Scientist: The target is a DUF2564 family protein from Paenibacillus: MTKGEQHQESIKHAEEHAESAIMAAQRAEAMLHDALITSDPQQLRAAQARVTQTQHDIVEARKHMVEFSTMEPFEQQLSSKSEDLHKASVDMVIAKDKSKLPKQVR

The starting minibinder is: PPERLSRAERREFVRLAERFLDELTDAGLVDPALEFLDRMEEALRNGARRSGLRAAVEAEAERVRDEMNPGIARAIDDLRRLLR

Computed backbone of the complex, before any changes:
């Protein structure tokens, strides 16, 4: 495998890691939504744990993106996934805050 | 030292930053970790200037001041040393 092929494999790995974290964020939001509708304390705690785990996944994916952010050609190639990860980061903070609000303001 | 990090210094910064992020997440400090990622990415986009990266590290050190442990403190010190 050439150096160019090794870089493209690493970029594909970073993109796959990012997509997995983005999908995990969507699932965590869905799980939180269901928990808030049912008002089940155990489901809410499970959704909160899932949001926290998803935040860990997002940090890991963003760490991989940072490895390429100092290399201009690869930064452009990964910019869409990086933006999606930033949105997912914000969505998880909002979800975490929403899960802590009293029932009447959710 | 030059204001812009060399290519080698940028790689070392990223390596040390990843260890710092690991220490933060191991301590359960995911919100501070996300904030540091935001700050370091901005500083790297703005030319990887020593002053900007140092400001990012110092803002994060203040952010986690009350939750400091030896691993976090060591990671911060390593970043400070690189960015002198």
């Amino acid at each position: 495998m050439t150096k160019g092929e090794q870089h493209q494999e690493s970029i594909k790995h970073a993109e796959e890691h990012a997509e997995s974290a983005i999908m995990a964020a969507q699932r965590a939001e869905a799980m939180l939504h269901d928990a808030l509708i049912t008002s089940d304390p155990q489901q809410l705690r499970a959704a909160q744990a899932r949001v926290t785990q998803t935040q860990h996944d997002i940090v890991e994916a963003r760490k991989h993106m940072v490895e390429f952010s100092t290399m201009e050609p690869f930064e452009q190639q990964l910019s869409s996934k990086s933006e999606d990860l930033h949105k997912a980061s914000v969505d998880m903070v909002i979800a975490k805050d929403k899960s802590k609000l009293p029932k009447q303001v959710r | 030292p030059p204001e812009r990090l060399s290519r080698a210094e940028r790689r070392e910064f990223v390596r040390l930053a990843e260890r710092f992020l690991d220490e933060l997440t191991d301590a359960g400090l995911v919100d501070p970790a996300l904030e540091f990622l935001d700050r370091m990415e901005e500083a790297l986009r703005n030319g990887a200037r020593r002053s900007g990266l140092r400001a990012a590290v110092e803002a994060e050190a203040e952010r986690v001041r009350d939750e400091m442990n030896p691993g976090i403190a060591r990671a911060i010190d390593d970043l400070r040393r690189l960015l002198r």

Colleague: All structures and outcomes here are computed, and none has been confirmed by experiment.

Scientist: What does Leu21→Glu/Asp38→Arg do to the binder?

Colleague: Predicted affinity falls. Leu21, on the first helix, rests against target Lys63, while Asp38, on the second, forms a salt bridge with target Arg62. The mutant docks differently, with Glu21 against target Val93 and Arg38 grazing target His86. Putting a positive charge opposite Arg62 may be what dislodges it.

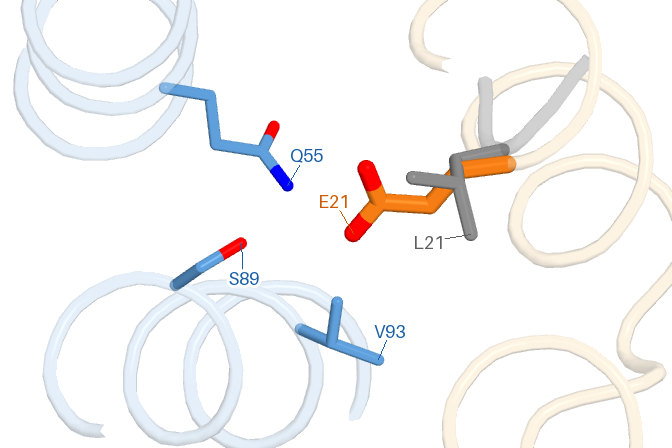
Leu21→Glu near target Gln55, Ser89 and Val93, with the old binder overlaid on the new pose (old side chain gray, new orange, target residues blue). These views use one predicted model apiece and draw its polar contacts as dashes; the description keeps to bonds found in a majority of the models.

Scientist: What about Val14→Arg/Asp31→Val/Glu41→Asn?

Colleague: It is predicted to bind far worse, and the pose shifts. On the first helix, Arg14 loses valine's contact with target Val66 and Glu67. On the second, Val31 and Asn41 remove the acids that paired with target Lys96 and Arg62. Any of these losses could matter.

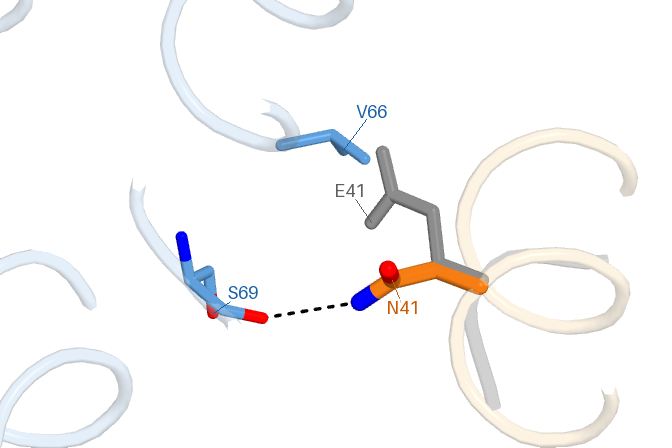
Glu41→Asn near target Val66 and Ser69, with the old binder overlaid on the new pose.

Scientist: And Leu37→Phe/Asp38→Arg, side by side on the second helix?

Colleague: Predicted affinity decreases sharply, and no reliable pose emerges. Leu37 normally lies against target Val59 and Arg62, where a rigid ring may fit poorly. Arg38 again replaces an attraction to Arg62 with likely repulsion.

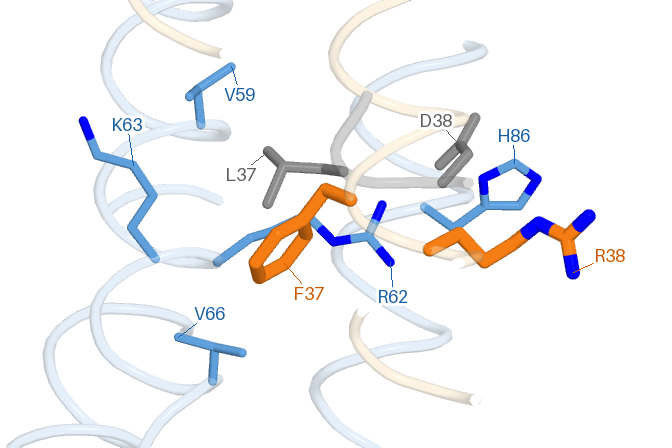
Leu37→Phe/Asp38→Arg with target Val59, Arg62, Lys63, Val66 and His86.

Scientist: How does Leu21→Tyr/Asp22→Tyr fare?

Colleague: It is expected to hurt badly, leaving the binder's placement uncertain. Both original residues engage target Lys63, leucine through packing and aspartate through a salt bridge. Two tyrosines remove that charge pairing and may crowd the lysine.

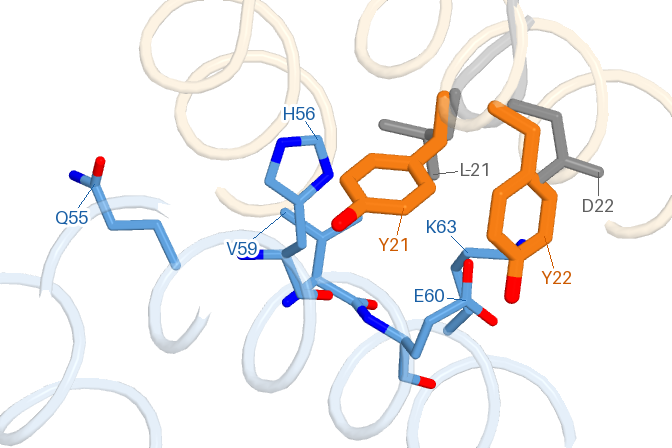
Leu21→Tyr/Asp22→Tyr overlaid on the earlier pose, near target His56, Val59, Glu60 and Lys63.

Scientist: What happens with Thr25→Glu/Asp31→Glu?

Colleague: Predicted affinity rises, making this the best design so far. Thr25, on the first helix, touched only target Val59. Glu25 keeps that contact and reaches target His56 with a hydrogen bond, despite sitting near the like-charged target Glu60. Glu31 preserves aspartate's bonds to target Gln55 and Lys96 and adds contact with Val93. Longer reach plausibly helps, though either mutation could be responsible.

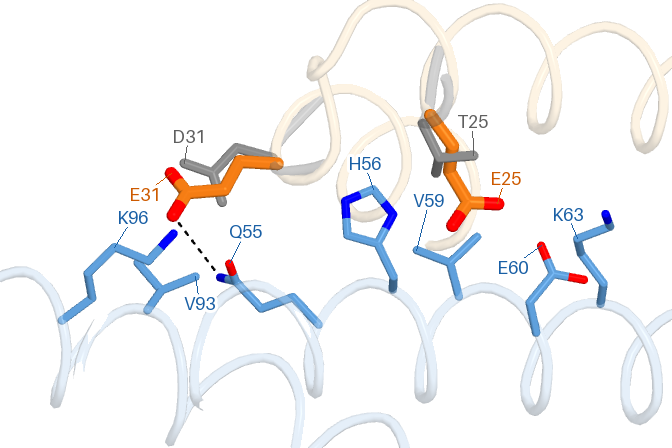
Thr25→Glu/Asp31→Glu with target Gln55, His56, Val59, Glu60, Val93 and Lys96.

Scientist: Starting from that design, what about Glu25→Tyr/Glu31→Val/Leu37→Met?

Colleague: Predicted affinity drops steeply, with no dependable pose. The mutations remove the carboxylates that bonded to target His56, Gln55 and Lys96, which seems a likelier cause than the conservative methionine substitution.

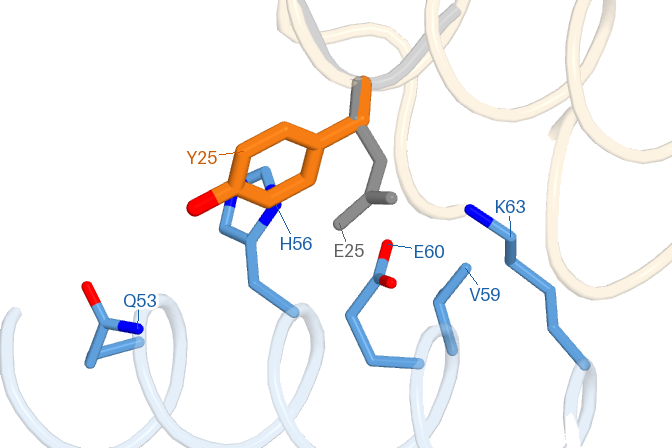
Glu25→Tyr overlaid on the earlier pose, near target His56, Val59 and Glu60.

Scientist: And Glu31→Arg/Leu34→Tyr/Glu41→Asp, all on the second helix?

Colleague: That is far inferior by the score. Arg31 pairs with target Asp97 instead of Lys96. Tyr34 keeps leucine's contact with target Val59 and bonds to the Gln55 backbone, but the shorter Asp41 hardly reaches target Arg62. Binder Ala33 and Leu37 lose Val59, so the tyrosine may be prying the helix away.

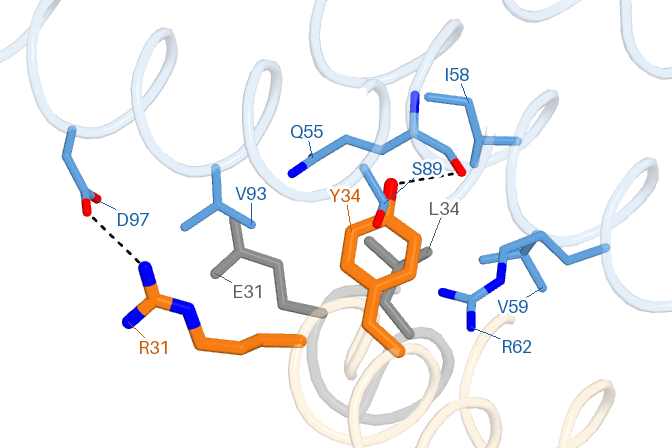
Leu34→Tyr/Glu31→Arg with target Gln55, Val59, Ser89, Val93 and Asp97.

Scientist: What does Glu25→Phe/Val30→Ile/Ala33→Leu give?

Colleague: A much lower predicted affinity and no trustworthy pose. Phenylalanine cannot make glutamate's hydrogen bond to target His56. On the second helix, Val30 already meets target Gln55 and His56, and Ala33 meets Val59, so enlarging both may overfill the patch.

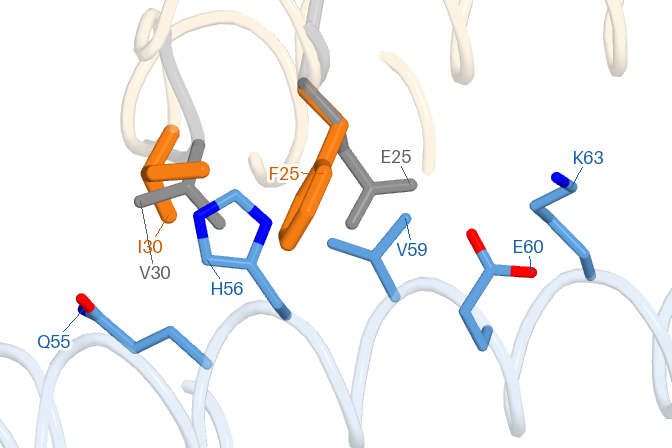
Glu25→Phe/Val30→Ile overlaid on the earlier pose, near target Gln55, His56 and Val59.

Scientist: How about Leu21→Ile/Leu34→Met/Leu37→Ala?

Colleague: Predicted affinity is about unchanged, so the best design so far stays. Ile21 still touches target Lys63. Ala37 keeps target Arg62 but loses Val59, while the flexible Met34 adds target Ile58 and Ser89 to leucine's contacts. The gains and losses may offset each other.

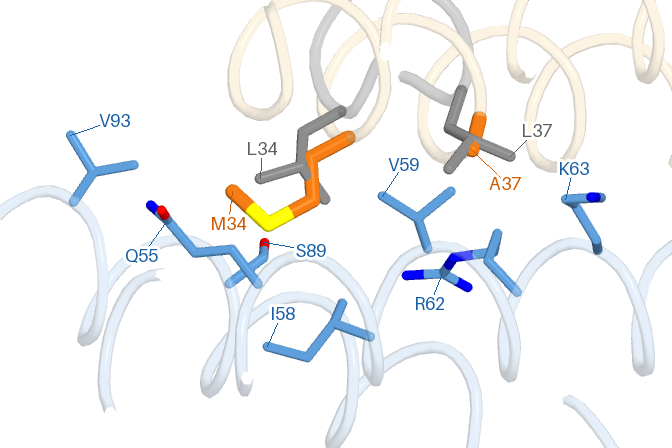
Leu34→Met/Leu37→Ala with target Gln55, Ile58, Val59, Arg62 and Ser89.

Scientist: And Leu21→Phe/Glu25→Gln/Leu34→Met?

Colleague: The binder is predicted to bind much worse and finds no convincing pose. Met34 was tolerated in the previous combination, so suspicion falls on the ring beside target Lys63 or the loss of negative charge beside target His56.

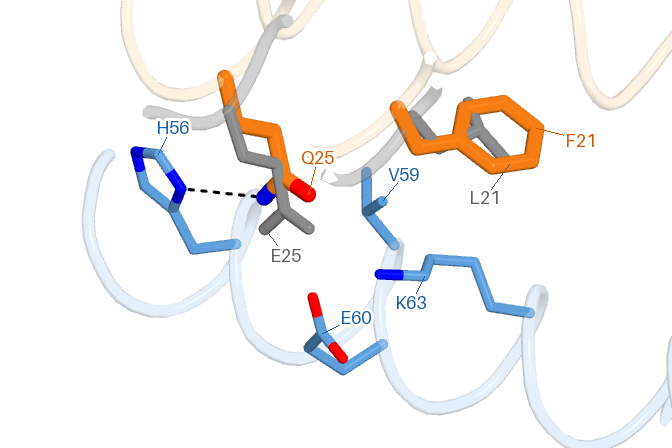
Glu25→Gln/Leu21→Phe with target His56, Val59, Glu60 and Lys63.

Scientist: What follows from Leu21→Asp/Leu34→Thr/Asp38→Leu?

Colleague: Predicted affinity falls a long way, and the pose is unresolved. Short polar residues replace the leucines that covered target Lys63, Gln55 and Val59. Meanwhile, Leu38 can form neither aspartate's salt bridge to target Arg62 nor its hydrogen bond to His86.

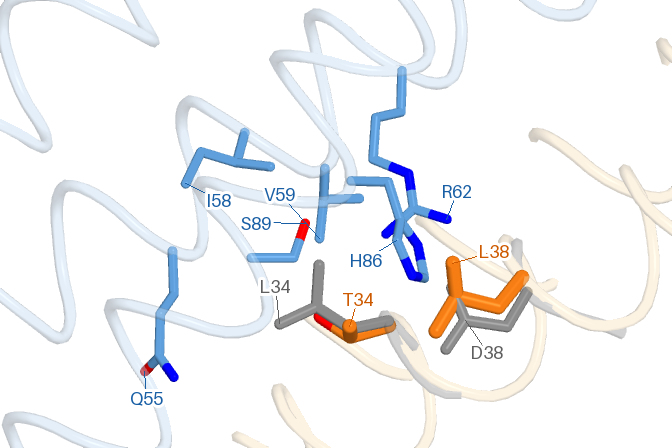
Leu34→Thr/Asp38→Leu overlaid on the earlier pose, near target Gln55, Val59, Arg62 and His86.

Scientist: What about Val14→Ile/Leu37→Gln/Glu42→Arg?

Colleague: Predicted affinity increases, and this becomes the best design so far. Ile14 keeps valine's contacts with target Val66 and Glu67. Gln37 still lies against target Val59 and Arg62, and its amide adds a hydrogen bond to the Val59 backbone. Position 42, on the second helix, has no lasting target contact either way. The new bond is an appealing explanation, but its contribution isn't isolated.

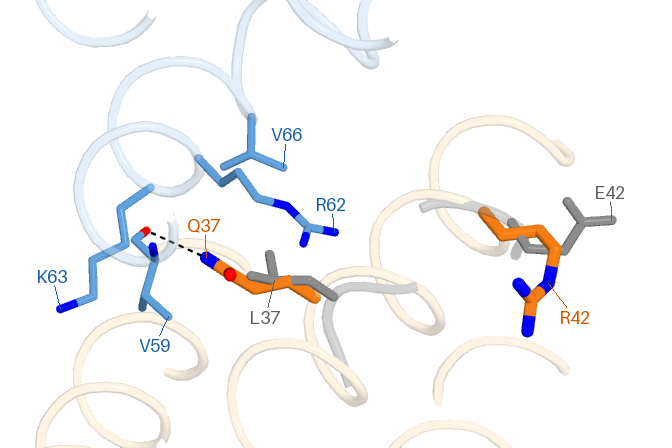
Leu37→Gln/Glu42→Arg with target Val59, Arg62, Lys63 and Val66.

Scientist: With those carried forward, how does Glu25→Tyr/Leu34→Trp do?

Colleague: It is much inferior by the score, with no credible pose. Leu34 now nestles against target Gln55, Ile58 and Val59, where tryptophan may be too large. Tyr25 also removes the carboxylate that bonded to target His56.

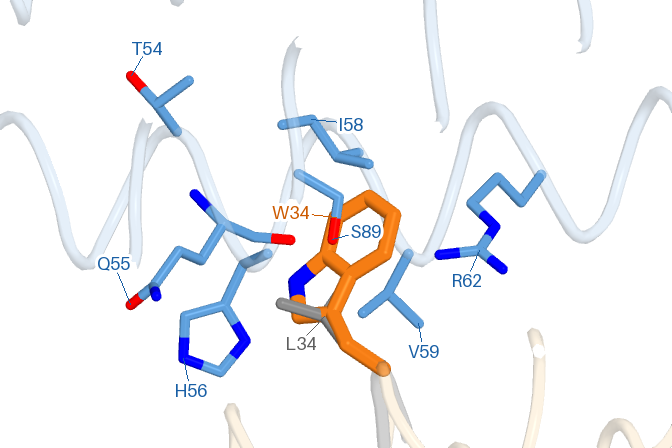
Leu34→Trp overlaid on the earlier pose, near target Gln55, Ile58, Val59 and Arg62.

Scientist: And Glu41→Gln/Leu44→Val, farther along the second helix?

Colleague: That is expected to hurt. Gln41 hydrogen-bonds to target Arg62 and Glu83 but lacks the charge for a salt bridge. The shorter Val44 loses leucine's contact with target Thr70, and the pose shifts.

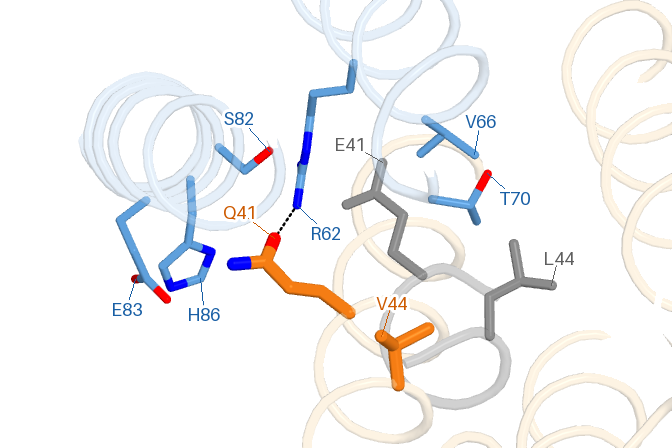
Glu41→Gln/Leu44→Val with target Arg62, Thr70 and Glu83.

Scientist: What does Glu31→Asp/Arg45→Thr do?

Colleague: Predicted affinity decreases greatly. Asp31 keeps the hydrogen bond to target Gln55 but loses Lys96. Arg45, on the second helix, touched target Thr70 and formed a salt bridge with Glu75, which threonine only brushes. Aspartate did reach Lys96 in the starting design, so its shorter length is not a complete explanation.

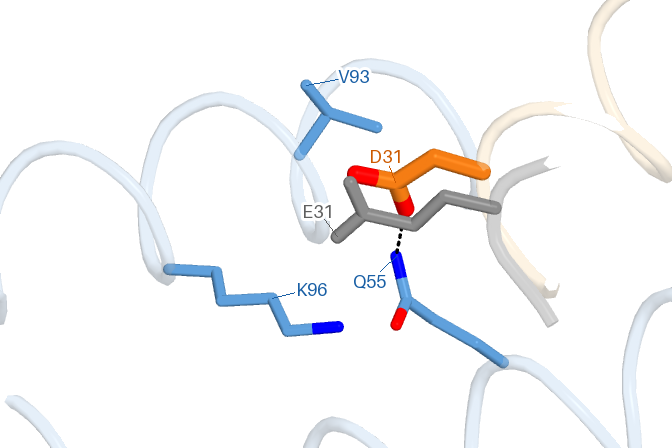
Glu31→Asp with target Gln55, Val93 and Lys96.

Scientist: How about Arg10→Thr/Glu31→Thr/Glu41→Tyr?

Colleague: It is predicted to bind worse. Arg10, on the first helix, hydrogen-bonds to target Thr70 and the Glu67 backbone, and threonine loses both. Thr31 keeps target Gln55 but not Lys96. Tyr41 lies against target Arg62 and Val66 and bonds to the Arg62 backbone, apparently too little to offset the lost interactions, including its own salt bridge.

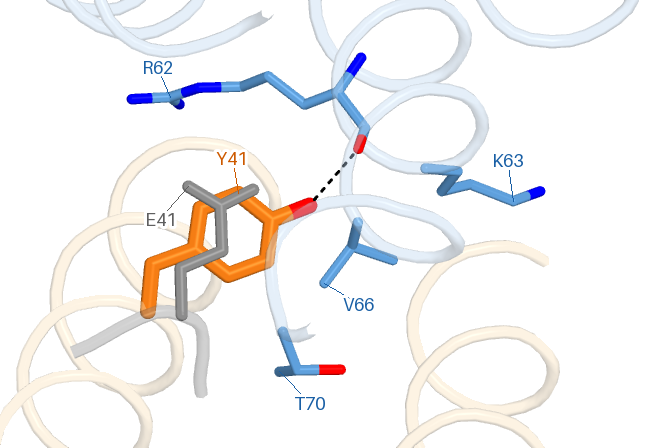
Glu41→Tyr with target Arg62, Lys63, Val66 and Thr70.

Scientist: And Asp38→Gly/Leu44→Ser?

Colleague: Predicted affinity plunges, and the pose moves. Gly38 gives up the bonds to target Arg62 and His86, and Ser44 no longer holds against target Thr70. Glycine may also destabilize the helix.

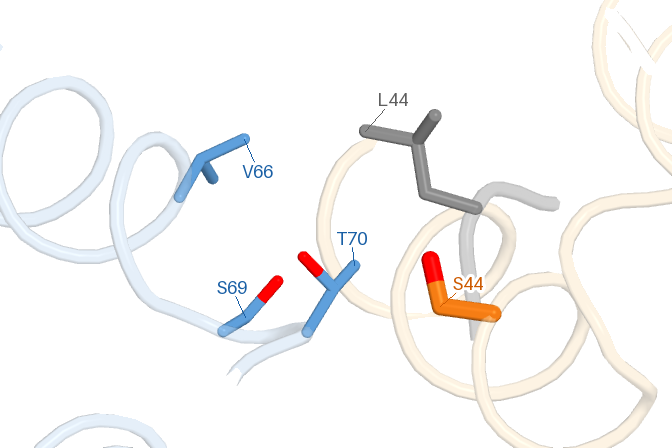
Leu44→Ser with target Val66, Ser69 and Thr70.

Scientist: What happens with Arg11→Lys/Glu41→Tyr/Arg45→Gln?

Colleague: Predicted affinity falls. Lys11, on the first helix, keeps the positive charge yet loses arginine's salt bridge to target Glu67. Tyr41 trades target Arg62 for a hydrogen bond to Ser82, and Gln45 lets go of target Thr70 and Glu75. The missing charge pairs probably outweigh the new bond.

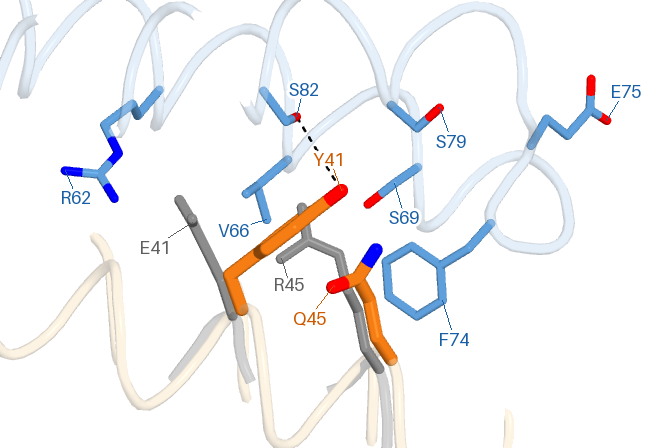
Glu41→Tyr/Arg45→Gln with target Arg62, Glu75 and Ser82.

Scientist: And Leu21→Phe/Glu25→Trp/Glu41→Met?

Colleague: It is expected to hurt severely, and no clear pose remains. Bulky rings replace the residues that met target Lys63 and His56, while methionine cannot pair with the charge of target Arg62.

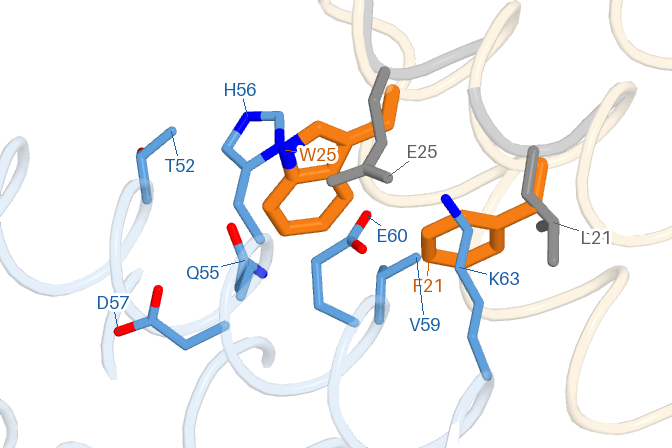
Glu25→Trp/Leu21→Phe overlaid on the earlier pose, near target His56, Val59, Glu60 and Lys63.

Scientist: Which design is best overall?

Colleague: The one carrying Val14→Ile/Thr25→Glu/Asp31→Glu/Leu37→Gln/Glu42→Arg. It is predicted to bind far better than the start, with a confidently modelled interface. Its sequence is: PPERLSRAERREFIRLAERFLDELEDAGLVEPALEFQDRMERALRNGARRSGLRAAVEAEAERVRDEMNPGIARAIDDLRRLLR

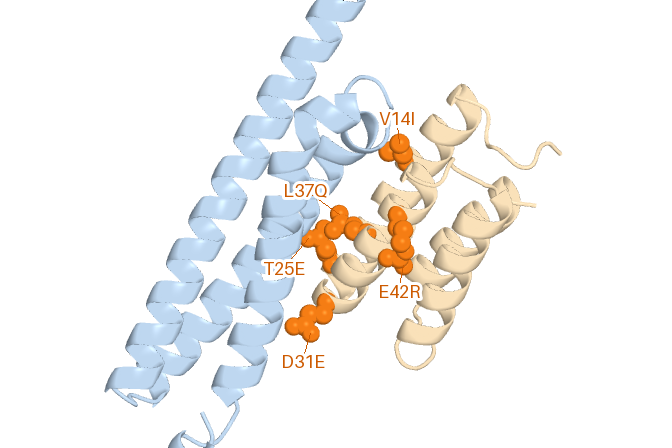
The whole final complex, with the target pale blue, the binder pale orange and side chains that differ from the start as orange spheres.

Scientist: So what does this target want from a binder?

Colleague: The predictions favor two helices with well-matched charges around modestly sized nonpolar side chains. On the acidic side, binder Asp22 pairs with target Lys63, Glu31 with Lys96, and Asp38 and Glu41 with Arg62, while Glu25 hydrogen-bonds to His56. Binder Arg10, Arg11 and Arg45 engage the target's Glu67, Thr70 and Glu75.

For packing, they favor aliphatic residues at binder positions 14, 21, 30, 34 and 44, covering the target helix from Gln55 to Thr70. Position 37 suits a glutamine that both packs and bonds to the target backbone, although it tolerated alanine in one combination.

They disfavor aromatic rings at binder positions 21, 25, 34 and 37, removing or reversing the paired charges, and shrinking Leu44. Because every design changes several residues, these preferences are inferred from combinations.